Mutations in a nanobody modelled against a Microvirga DUF6894 protein

The target, a DUF6894 domain-containing protein from Microvirga or one domain of it, had the sequence: MPRLFFHVRFDHHSRSRDELGLDFPDVETACAEAVRAAKDLRDEFVAQGQNLRDYVIEVENVSGELVFRLPFSELFDA

The starting binder, a nanobody, had the sequence: EVQLQASGGGLVQAGGSLRLSCAASGSIFNIIIVAWYRQSPGKERELVAKSIDGTTNYADSVKGRFTISNDAAKNTVDLQMNSLKPEDTAVYYCNALFLVRDGSRLVVENVWGQGTQVTVSS

This is the structural model for those sequences.
């Protein structure tokens, strides 16, 4: 079961890091969960009046390799 | 469950200082947004300070006097209040947006701490 880390990037120098990660059956399942969480985060950011178009969810494996990148701007454009 | 506990309130003379602290406890989480609000009797709760992406925003009434910091520890958020005025008298609340792990799920939680009373005497 791959362990994946779900970071929220706010800008080039700053992100909220997931230090523990989560185990998933596969990367596809983890990406689906990232999309679900991103939509919930979007709703909270909007409710608080934040402009989140530059924010990104970065999903990394245990080696620190980026396996999925979800810019919040793509949630608005859909 | 993630819970917030605010502390550090009390009675202080005008021109004095206080440091409020908001401690997070419970499940393992990522802190996304942290904020301090205050509420005076008969008034609506108002934003005092907010920290997102390392960027801080302050109410005009507290700019230059209050400083929010969430860098010292992932589980604590502090509000340093200097040059206090009687108008700063209020119950202060901390608020945070968390990304919480629940089994194989990522859950977004907006959590409020219990208030801590700050009273500034003239």
């Amino acid at each position: 079961m791959p362990r994946l880390f779900f970071h929220v990037r706010f800008d080039h120098h700053s992100r909220s890091r997931d230090e523990l990660g989560l185990d998933f059956p596969d990367v596809e399942t983890a990406c689906a969960e990232a999309v679900r969480a991103a939509k919930d985060l979007r709703d909270e950011f909007v409710a608080q009046g934040q402009n989140l178009r530059d924010y990104v969810i970065e999903v990394e494996n245990v080696s620190g390799e980026l396996v999925f990148r979800l810019p919040f701007s793509e949630l608005f454009d859909a | 469950e993630v819970q917030l506990q605010a502390s550090g309130g009390g009675l202080v003379q005008a021109g004095g200082s206080l440091r409020l602290s908001c401690a997070a406890s419970g499940s393992i989480f990522n802190i996304i947004i942290v904020a301090w609000y205050r509420q005076s009797p008969g008034k609506e709760r108002e934003l005092v300070a907010k920290s997102i992406d390392g960027t801080t925003n302050y109410a005009d009434s507290v700019k230059g006097r209050f400083t929010i910091s969430n860098d010292a520890a992932k589980n604590t958020v502090d509000l340093q209040m200097n040059s206090l005025k009687p108008e700063d008298t209020a119950v202060y609340y901390c608020n945070a947006l968390f990304l919480v792990r629940d089994g194989s799920r990522l859950v977004v939680e907006n959590v409020w701490g219990q208030g801590t009373q700050v009273t500034v005497s003239s």

The site comprised target strand residues including Phe6, Val8, Phe10 and Ser16, a loop containing Asp18, Leu20 and Leu22, and a helical surface from Glu33 to Gln48. All structures and binding effects were computed from models, and none was measured. Numbering is sequential along each chain and follows no antibody scheme. Mutations always refer to the binder, and each trial was compared with the template, the best design up to that point.

Trial 1 tested Asn30Met/Leu106Met. Asn30 in CDR1 grazed target Phe6 and Ser16 to Asp18, while Leu106 in CDR3 lay against target Phe6, Leu22, Glu33 and Ala37. On this prediction, the pair would make binding weaker. Met30 reached target Val8 and Ser16, and Met106 added a backbone hydrogen bond to Arg36 but packed less widely. The likely cost lay partly elsewhere: binder Ile31 lost its backbone bond to target Ser16, and binder Arg105 its salt bridge to target Glu33.

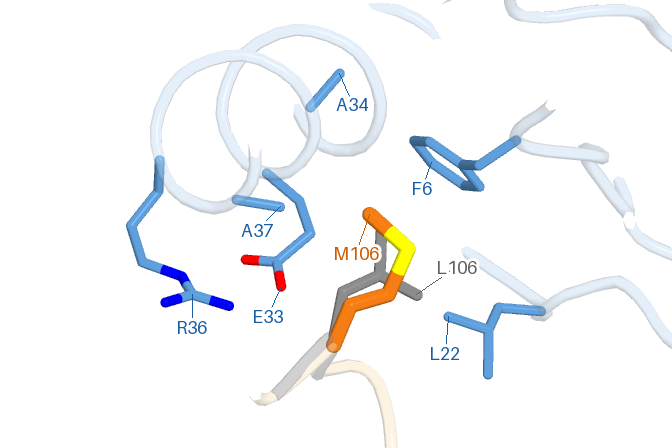
Leu106Met beside target Phe6, Leu22, Glu33 and Ala37, with the old side chain gray, the new one orange and target residues blue. Here and below, any dashes link polar atoms that lie close in one sampled model; a bond that most other predictions lack is treated as absent in the text.

Trial 2 introduced Ile32Val/Ile33Ala/Val108Ile. The CDR1 isoleucines together covered target Val8, Phe10 and Phe45, and Val108 in CDR3 met target Asp40 and Leu41. For this variant, predicted binding deteriorated sharply, and no reliable complex emerged. Shortening both isoleucines may have left a hydrophobic patch underfilled.

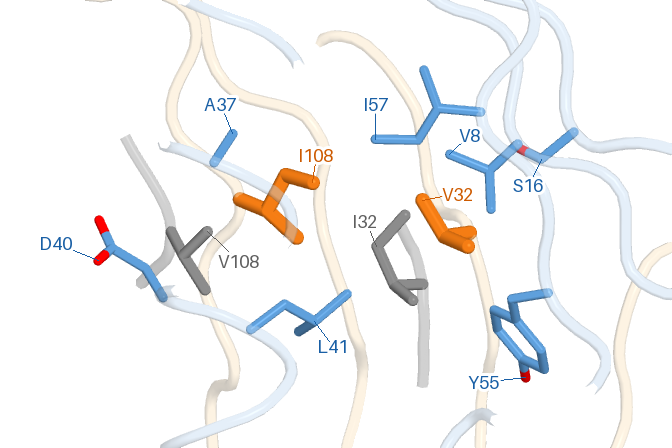
Ile32Val and Val108Ile with target Val8, Ser16, Asp40 and Leu41.

Trial 3 combined Asn30Phe/Asp53Phe/Arg105Pro. Asn30 was marginal to the interface, and Asp53 in CDR2 touched target Phe10 near Asp11. Arg105 in CDR3 paired with target Glu33 and rested against Arg36. With these mutations, the binder was predicted to grip far worse, and its placement was uncertain. Proline cannot form the salt bridge and restricts the backbone, either of which could have contributed.

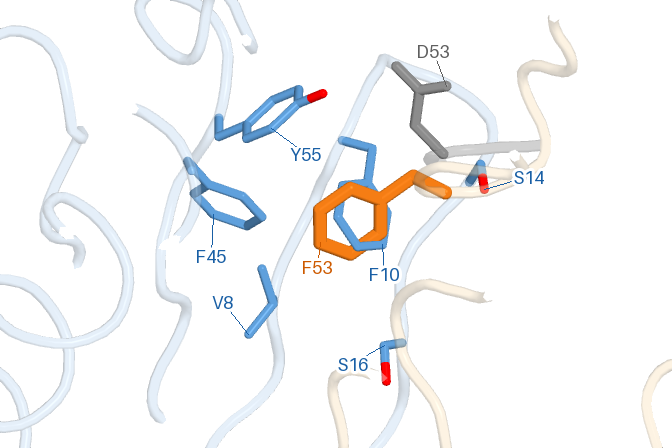
Asp53Phe, laid onto the earlier design's pose, with target Val8, Phe10, Ser14 and Ser16.

Trial 4 made Ile28Tyr/Asn95Thr/Arg105Ile. Ile28 in CDR1 contacted target Leu20, Asn95 in CDR3 brushed Gln48, and Arg105 bridged to Glu33. The modelled binder held the target much less firmly, with no dependable arrangement. Removing the positive charge opposite Glu33 was one plausible cause.

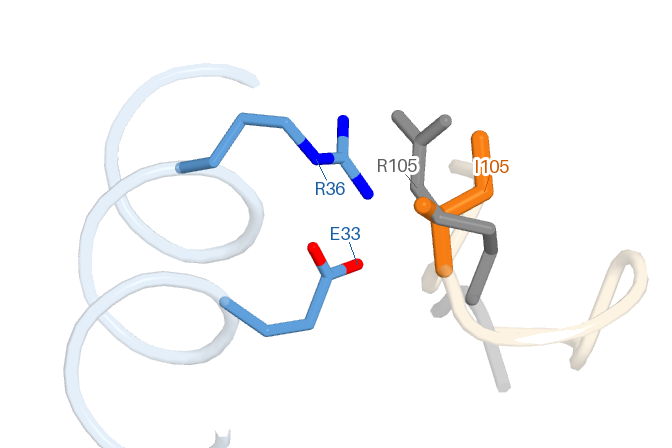
Arg105Ile with target Glu33 and Arg36.

Trial 5 examined Ile33Asn/Gly103Asp/Arg105Phe. Ile33 lay on target Phe45, Gly103 in CDR3 skimmed Leu22, and Arg105 paired with Glu33. The expectation was that the set greatly weakened binding. No convincing complex formed, possibly because a hydrophobic contact turned polar while the salt bridge was removed.

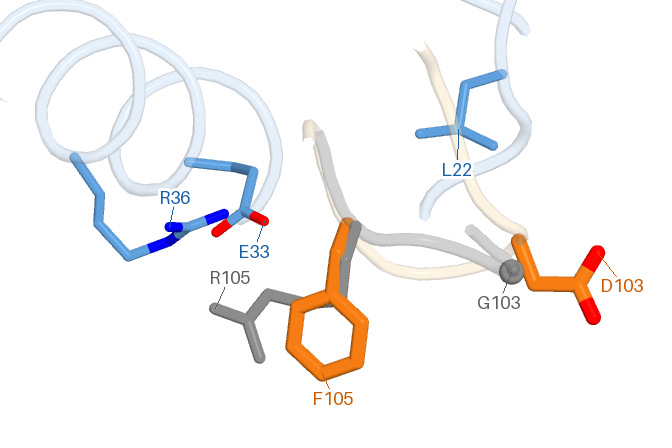
Arg105Phe and Gly103Asp with target Leu22, Glu33 and Arg36.

Trial 6 paired Ile28Tyr/Ile33Met, at residues touching target Leu20 and Phe45, respectively. Under this pair, computed binding was far worse, and the model could not place the binder reliably. Both replacements could still offer nonpolar contact, suggesting that shape mattered at one or both positions.

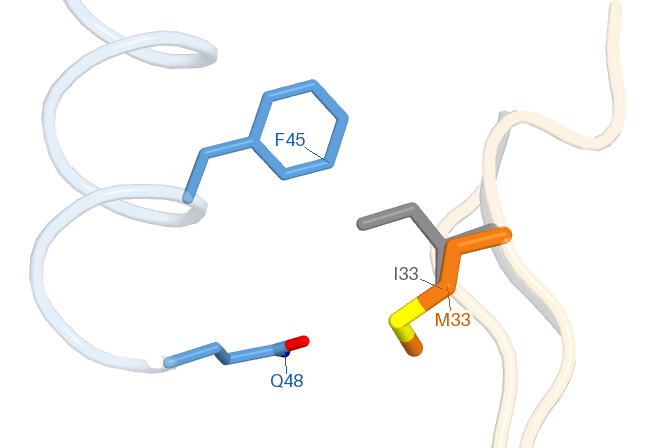
Ile33Met with target Phe45 and Gln48.

Trial 7 tested Ile32Arg/Asp53Pro. Ile32 sat among target Val8, Phe10 and Phe45, and Asp53 adjoined Phe10. On this prediction, the mutations would weaken binding. The binding geometry was unresolved, but a charge in that hydrophobic cluster would probably be costly, and proline may have distorted CDR2.

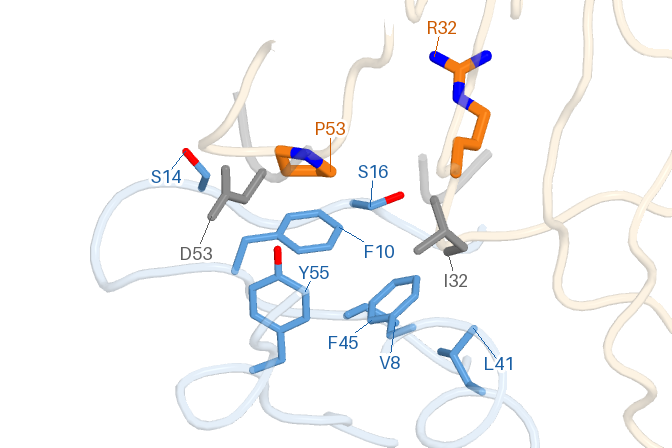
Asp53Pro and Ile32Arg with target Val8, Phe10, Leu41 and Phe45.

Trial 8 introduced Asn30Arg/Ile32Phe, replacing a light contact near target Ser16 and the residue in the Val8, Phe10 and Phe45 cluster. For this variant, predicted binding deteriorated. Arg30 hydrogen-bonded to target Ser16 and reached Phe10, while Phe32 met Val8, Leu41 and Phe45. However, binder Ile31 lost its bond to Ser16 and binder Ile52 its contact with Phe10, so the larger side chains may have displaced their neighbours.

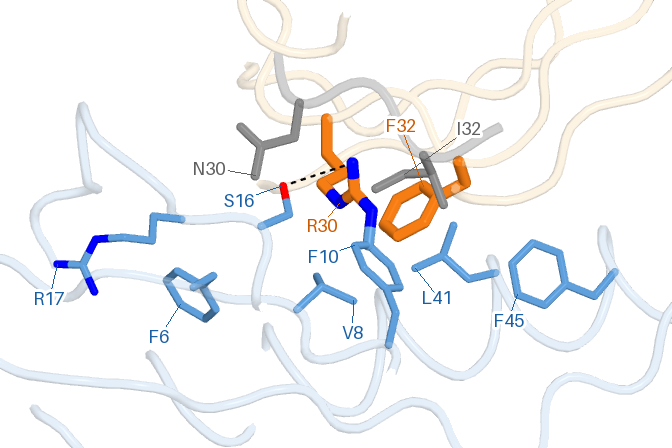
Ile32Phe and Asn30Arg with target Val8, Phe10, Ser16, Leu41 and Phe45.

Trial 9 made Ile28Asp/Leu106Met in the still unchanged starting design. Ile28 touched target Leu20, and Leu106 lay against Phe6, Leu22, Glu33 and Ala37, its backbone bonded to Glu33. With this pair, the binder was predicted to grip better, and it became the template. Asp28 only grazed Leu20. Met106 kept all the leucine's contacts and added a backbone hydrogen bond to Arg36, perhaps because its flexible side chain let the loop settle against the helix. The contrast with trial 1 showed that the accompanying mutation mattered.

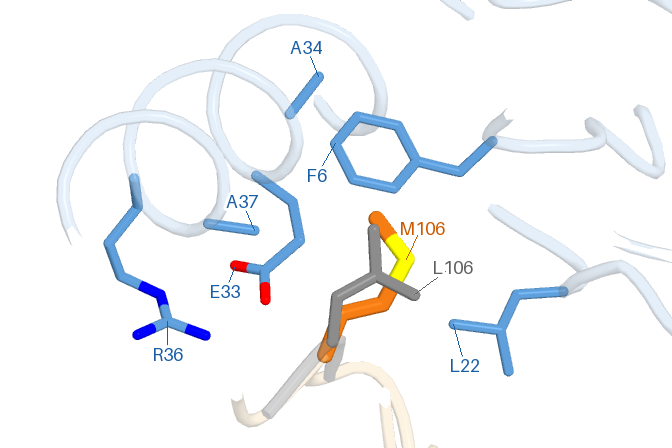
Leu106Met with target Phe6, Leu22, Glu33, Arg36 and Ala37.

Trial 10 examined Phe29Tyr/Thr55Ile. Phe29 in CDR1 brushed target Leu20, and Thr55 in CDR2 brushed Ser14. The modelled binder held the target about as firmly, and the template was retained. Both new residues stayed peripheral, which probably explained the indifference.

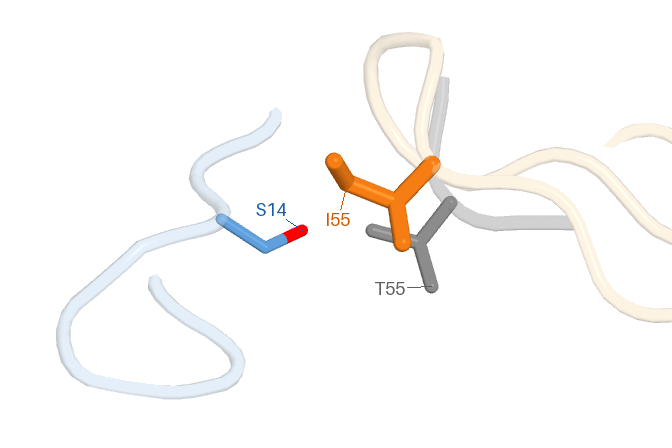
Thr55Ile with target Ser14.

Trial 11 combined Ile52Ala/Asp53Leu in CDR2. Ile52 contacted target Phe10, while Asp53 now lay along Arg15 and Ser16 and hydrogen-bonded to the Arg15 backbone. The pair was expected to weaken binding severely, and it yielded no trustworthy complex. Alanine offers little surface to Phe10 and a leucine side chain cannot hydrogen-bond, so CDR2 may have lost both anchors.

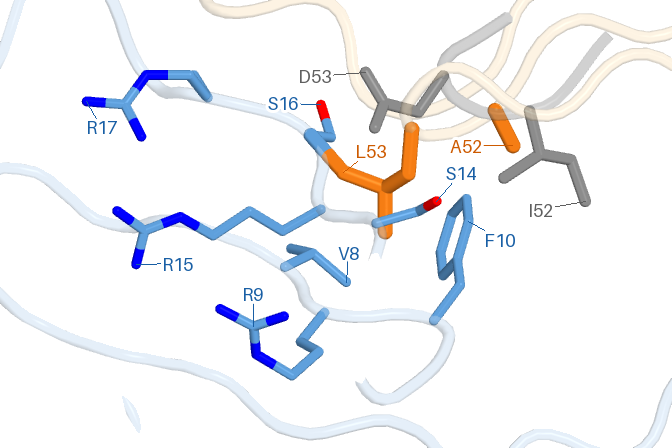
Asp53Leu and Ile52Ala with target Phe10, Arg15 and Ser16.

Trial 12 tested Thr55Pro/Arg101Tyr. Thr55 skimmed target Ser14. Arg101 in CDR3 ran along target Leu20 to Leu22 and bonded to the backbone there, but lay near the like charge of Arg3. Under these mutations, predicted binding was better, and both were carried forward. Pro55 remained peripheral. Tyr101 covered the same loop and Asp18, to which it hydrogen-bonded, and binder Asn30 also gained a bond to Asp18. A neutral ring with a hydroxyl probably suited this partly nonpolar loop while relieving repulsion, although it was not tested alone.

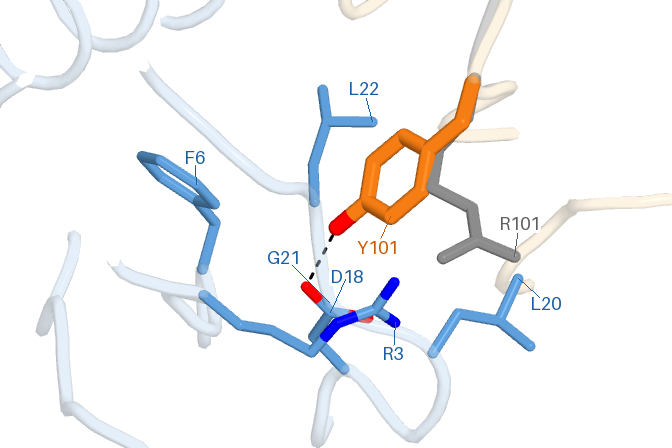
Arg101Tyr with target Arg3, Asp18, Leu20, Gly21 and Leu22.

Trial 13 introduced Ile52Phe/Tyr101Ser. Ile52 touched target Phe10 and Gln50, and Tyr101 spanned Asp18 and Leu20 to Leu22. On this prediction, binding would become much weaker. Phe52 kept the same partners, whereas Ser101 retained only Leu22. Serine was probably too short to cover the loop or reach Asp18.

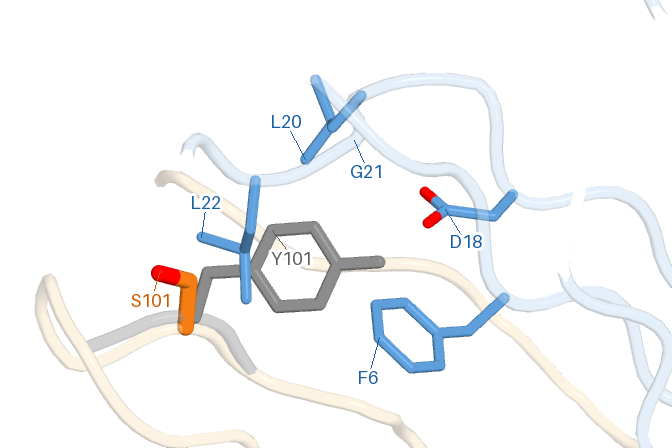
Tyr101Ser with target Asp18, Leu20, Gly21 and Leu22.

Trial 14 made Asn30Trp/Leu97Tyr/Tyr101Thr. Asn30 hydrogen-bonded to target Asp18 and the Glu19 backbone, Leu97 in CDR3 lay against Leu41, Glu44 and Phe45, and Tyr101 covered the Asp18 loop. For this variant, computed binding deteriorated steeply, with no credible placement. Loss of the ring at 101 or crowding of the helix by Tyr97 could have been responsible.

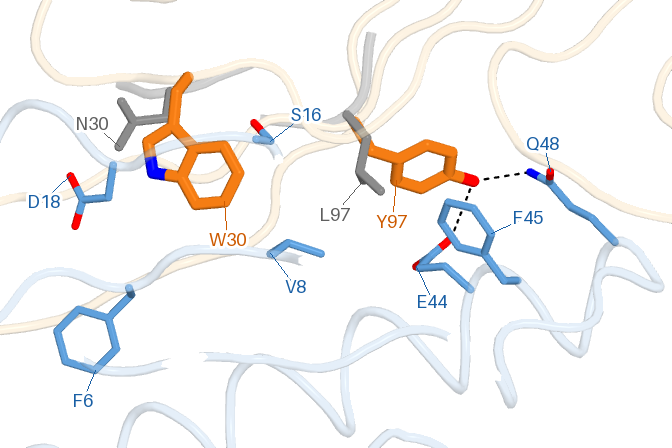
Asn30Trp and Leu97Tyr with target Phe6, Ser16, Asp18, Glu44 and Phe45.

Trial 15 examined Ile33Leu/Tyr101Val/Ser104Asn. Here Ile33 only grazed target Gln48 and Gln50, Tyr101 bonded to Asp18, and Ser104 in CDR3 brushed Leu22, Phe24 and Glu33. With this set, the binder was predicted to grip worse. Leu33 gained contact with Phe45 and Gln48, and Asn104 stayed marginal. Val101 touched only Leu20, again suggesting that a small residue could not replace the tyrosine.

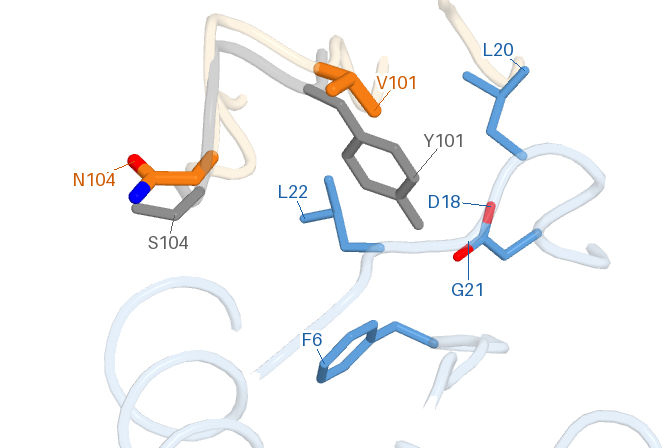
Tyr101Val and Ser104Asn with target Asp18, Leu20 and Leu22.

Trial 16 combined Asn30Trp/Val34Ala/Phe98Leu. Asn30 bonded to target Asp18 and Glu19, while Val34 in CDR1 and Phe98 in CDR3 had no consistent target contact. The modelled binder held the target more firmly and became the template. Trp30 spread across target Phe6, Ser16, Arg17 and Asp18 and still hydrogen-bonded to Asp18. Binder Ile32 shifted from target Phe45 to Val8 and Leu41 and took over the backbone bond to Ser16 from Ile31. The indole probably helped by combining a broad surface with a hydrogen-bond donor. Given trial 14, however, it was not sufficient in every setting, and Ala34 and Leu98, though still out of contact, may have made room for it.

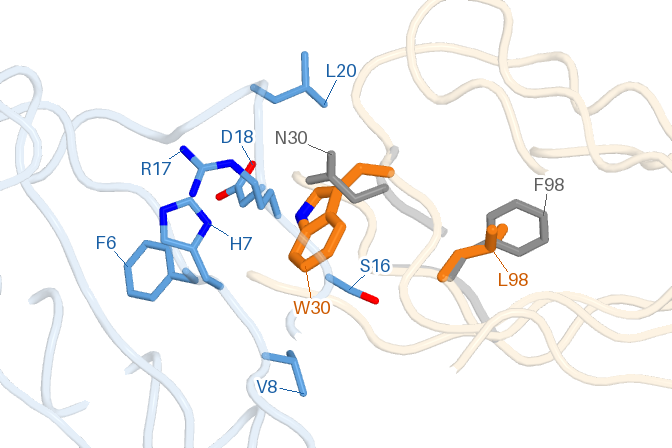
Asn30Trp and Phe98Leu with target Phe6, Ser16, Arg17 and Asp18.

Trial 17 tested Phe29Tyr/Ile33Leu/Asn95Gln. Ile33 now contacted target Phe10 and Phe45, while Phe29 and Asn95 skimmed Leu20 and Gln48, respectively. The expectation was that these mutations weakened binding. Tyr29 and Gln95 remained marginal, and Leu33 kept Phe45 but lost Phe10, suggesting that isoleucine's branching fitted the two rings better.

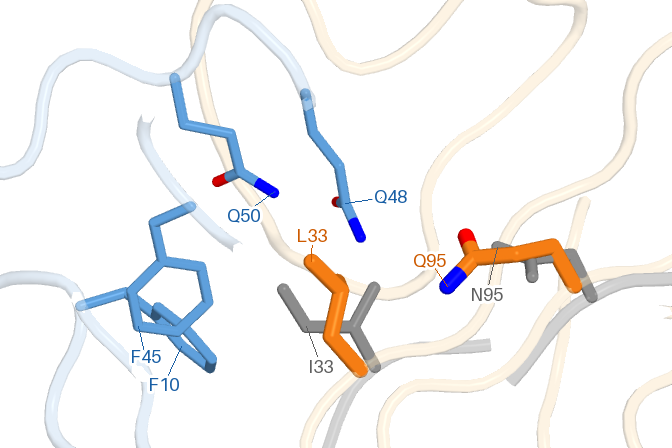
Ile33Leu and Asn95Gln with target Phe10, Phe45 and Gln48.

Trial 18 introduced Ile32Leu/Gly103Arg/Asn110Lys. Ile32 touched target Val8 and Leu41 and bonded to Ser16 through its backbone, Gly103 brushed Leu22, and Asn110 in CDR3 hydrogen-bonded to Glu44. Under this set, predicted binding was worse. Leu32 added Phe10 and Phe45, Lys110 formed a salt bridge with Glu44, and Arg103 stayed peripheral. These gains did not explain the result, though the lost Ser16 bond may have outweighed them.

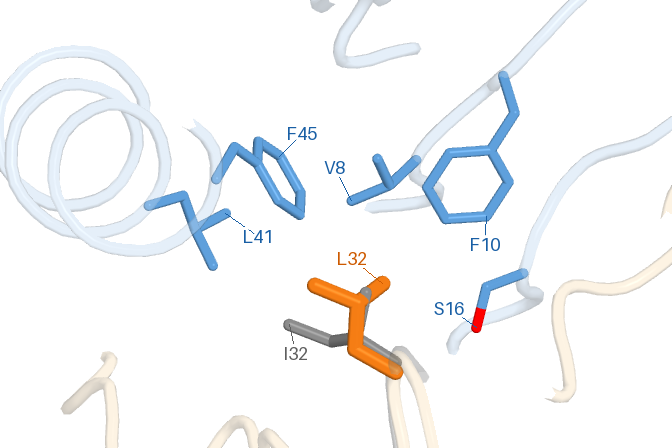
Ile32Leu with target Val8, Phe10, Ser16, Leu41 and Phe45.

The best design overall came from trial 16 and carried Ile28Asp/Asn30Trp/Val34Ala/Thr55Pro/Phe98Leu/Arg101Tyr/Leu106Met. Its interface was modelled with confidence, and its predicted binding was far better than that of the starting nanobody. Its sequence was: EVQLQASGGGLVQAGGSLRLSCAASGSDFWIIIAAWYRQSPGKERELVAKSIDGPTNYADSVKGRFTISNDAAKNTVDLQMNSLKPEDTAVYYCNALLLVYDGSRMVVENVWGQGTQVTVSS

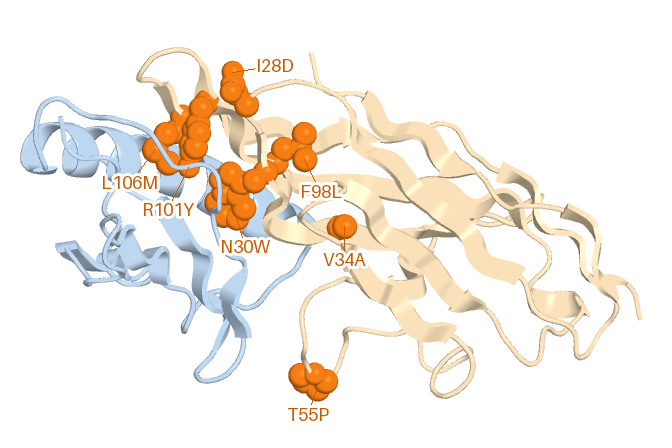
The whole final complex, with the target pale blue, the binder pale orange and side chains that differ from the start as orange spheres.

With the caveat that no mutation was tested alone, the predictions favored large aromatics able to hydrogen-bond to target Asp18, namely tryptophan at binder position 30 and tyrosine at 101. They favored isoleucines at 32, 33 and 52 against the hydrophobic patch of target Val8, Phe10, Leu41 and Phe45, with a CDR1 backbone bond to Ser16. Along the target helix, the favored design placed Leu97 and Val108 by Leu41, Met106 between Phe6 and Ala37, Arg105 opposite Glu33 and Asn110 opposite Glu44. Variants with small residues at 101, uncharged residues at 105, nonpolar residues at 53 or any tested replacement of the three isoleucines were disfavored, even when they added contacts.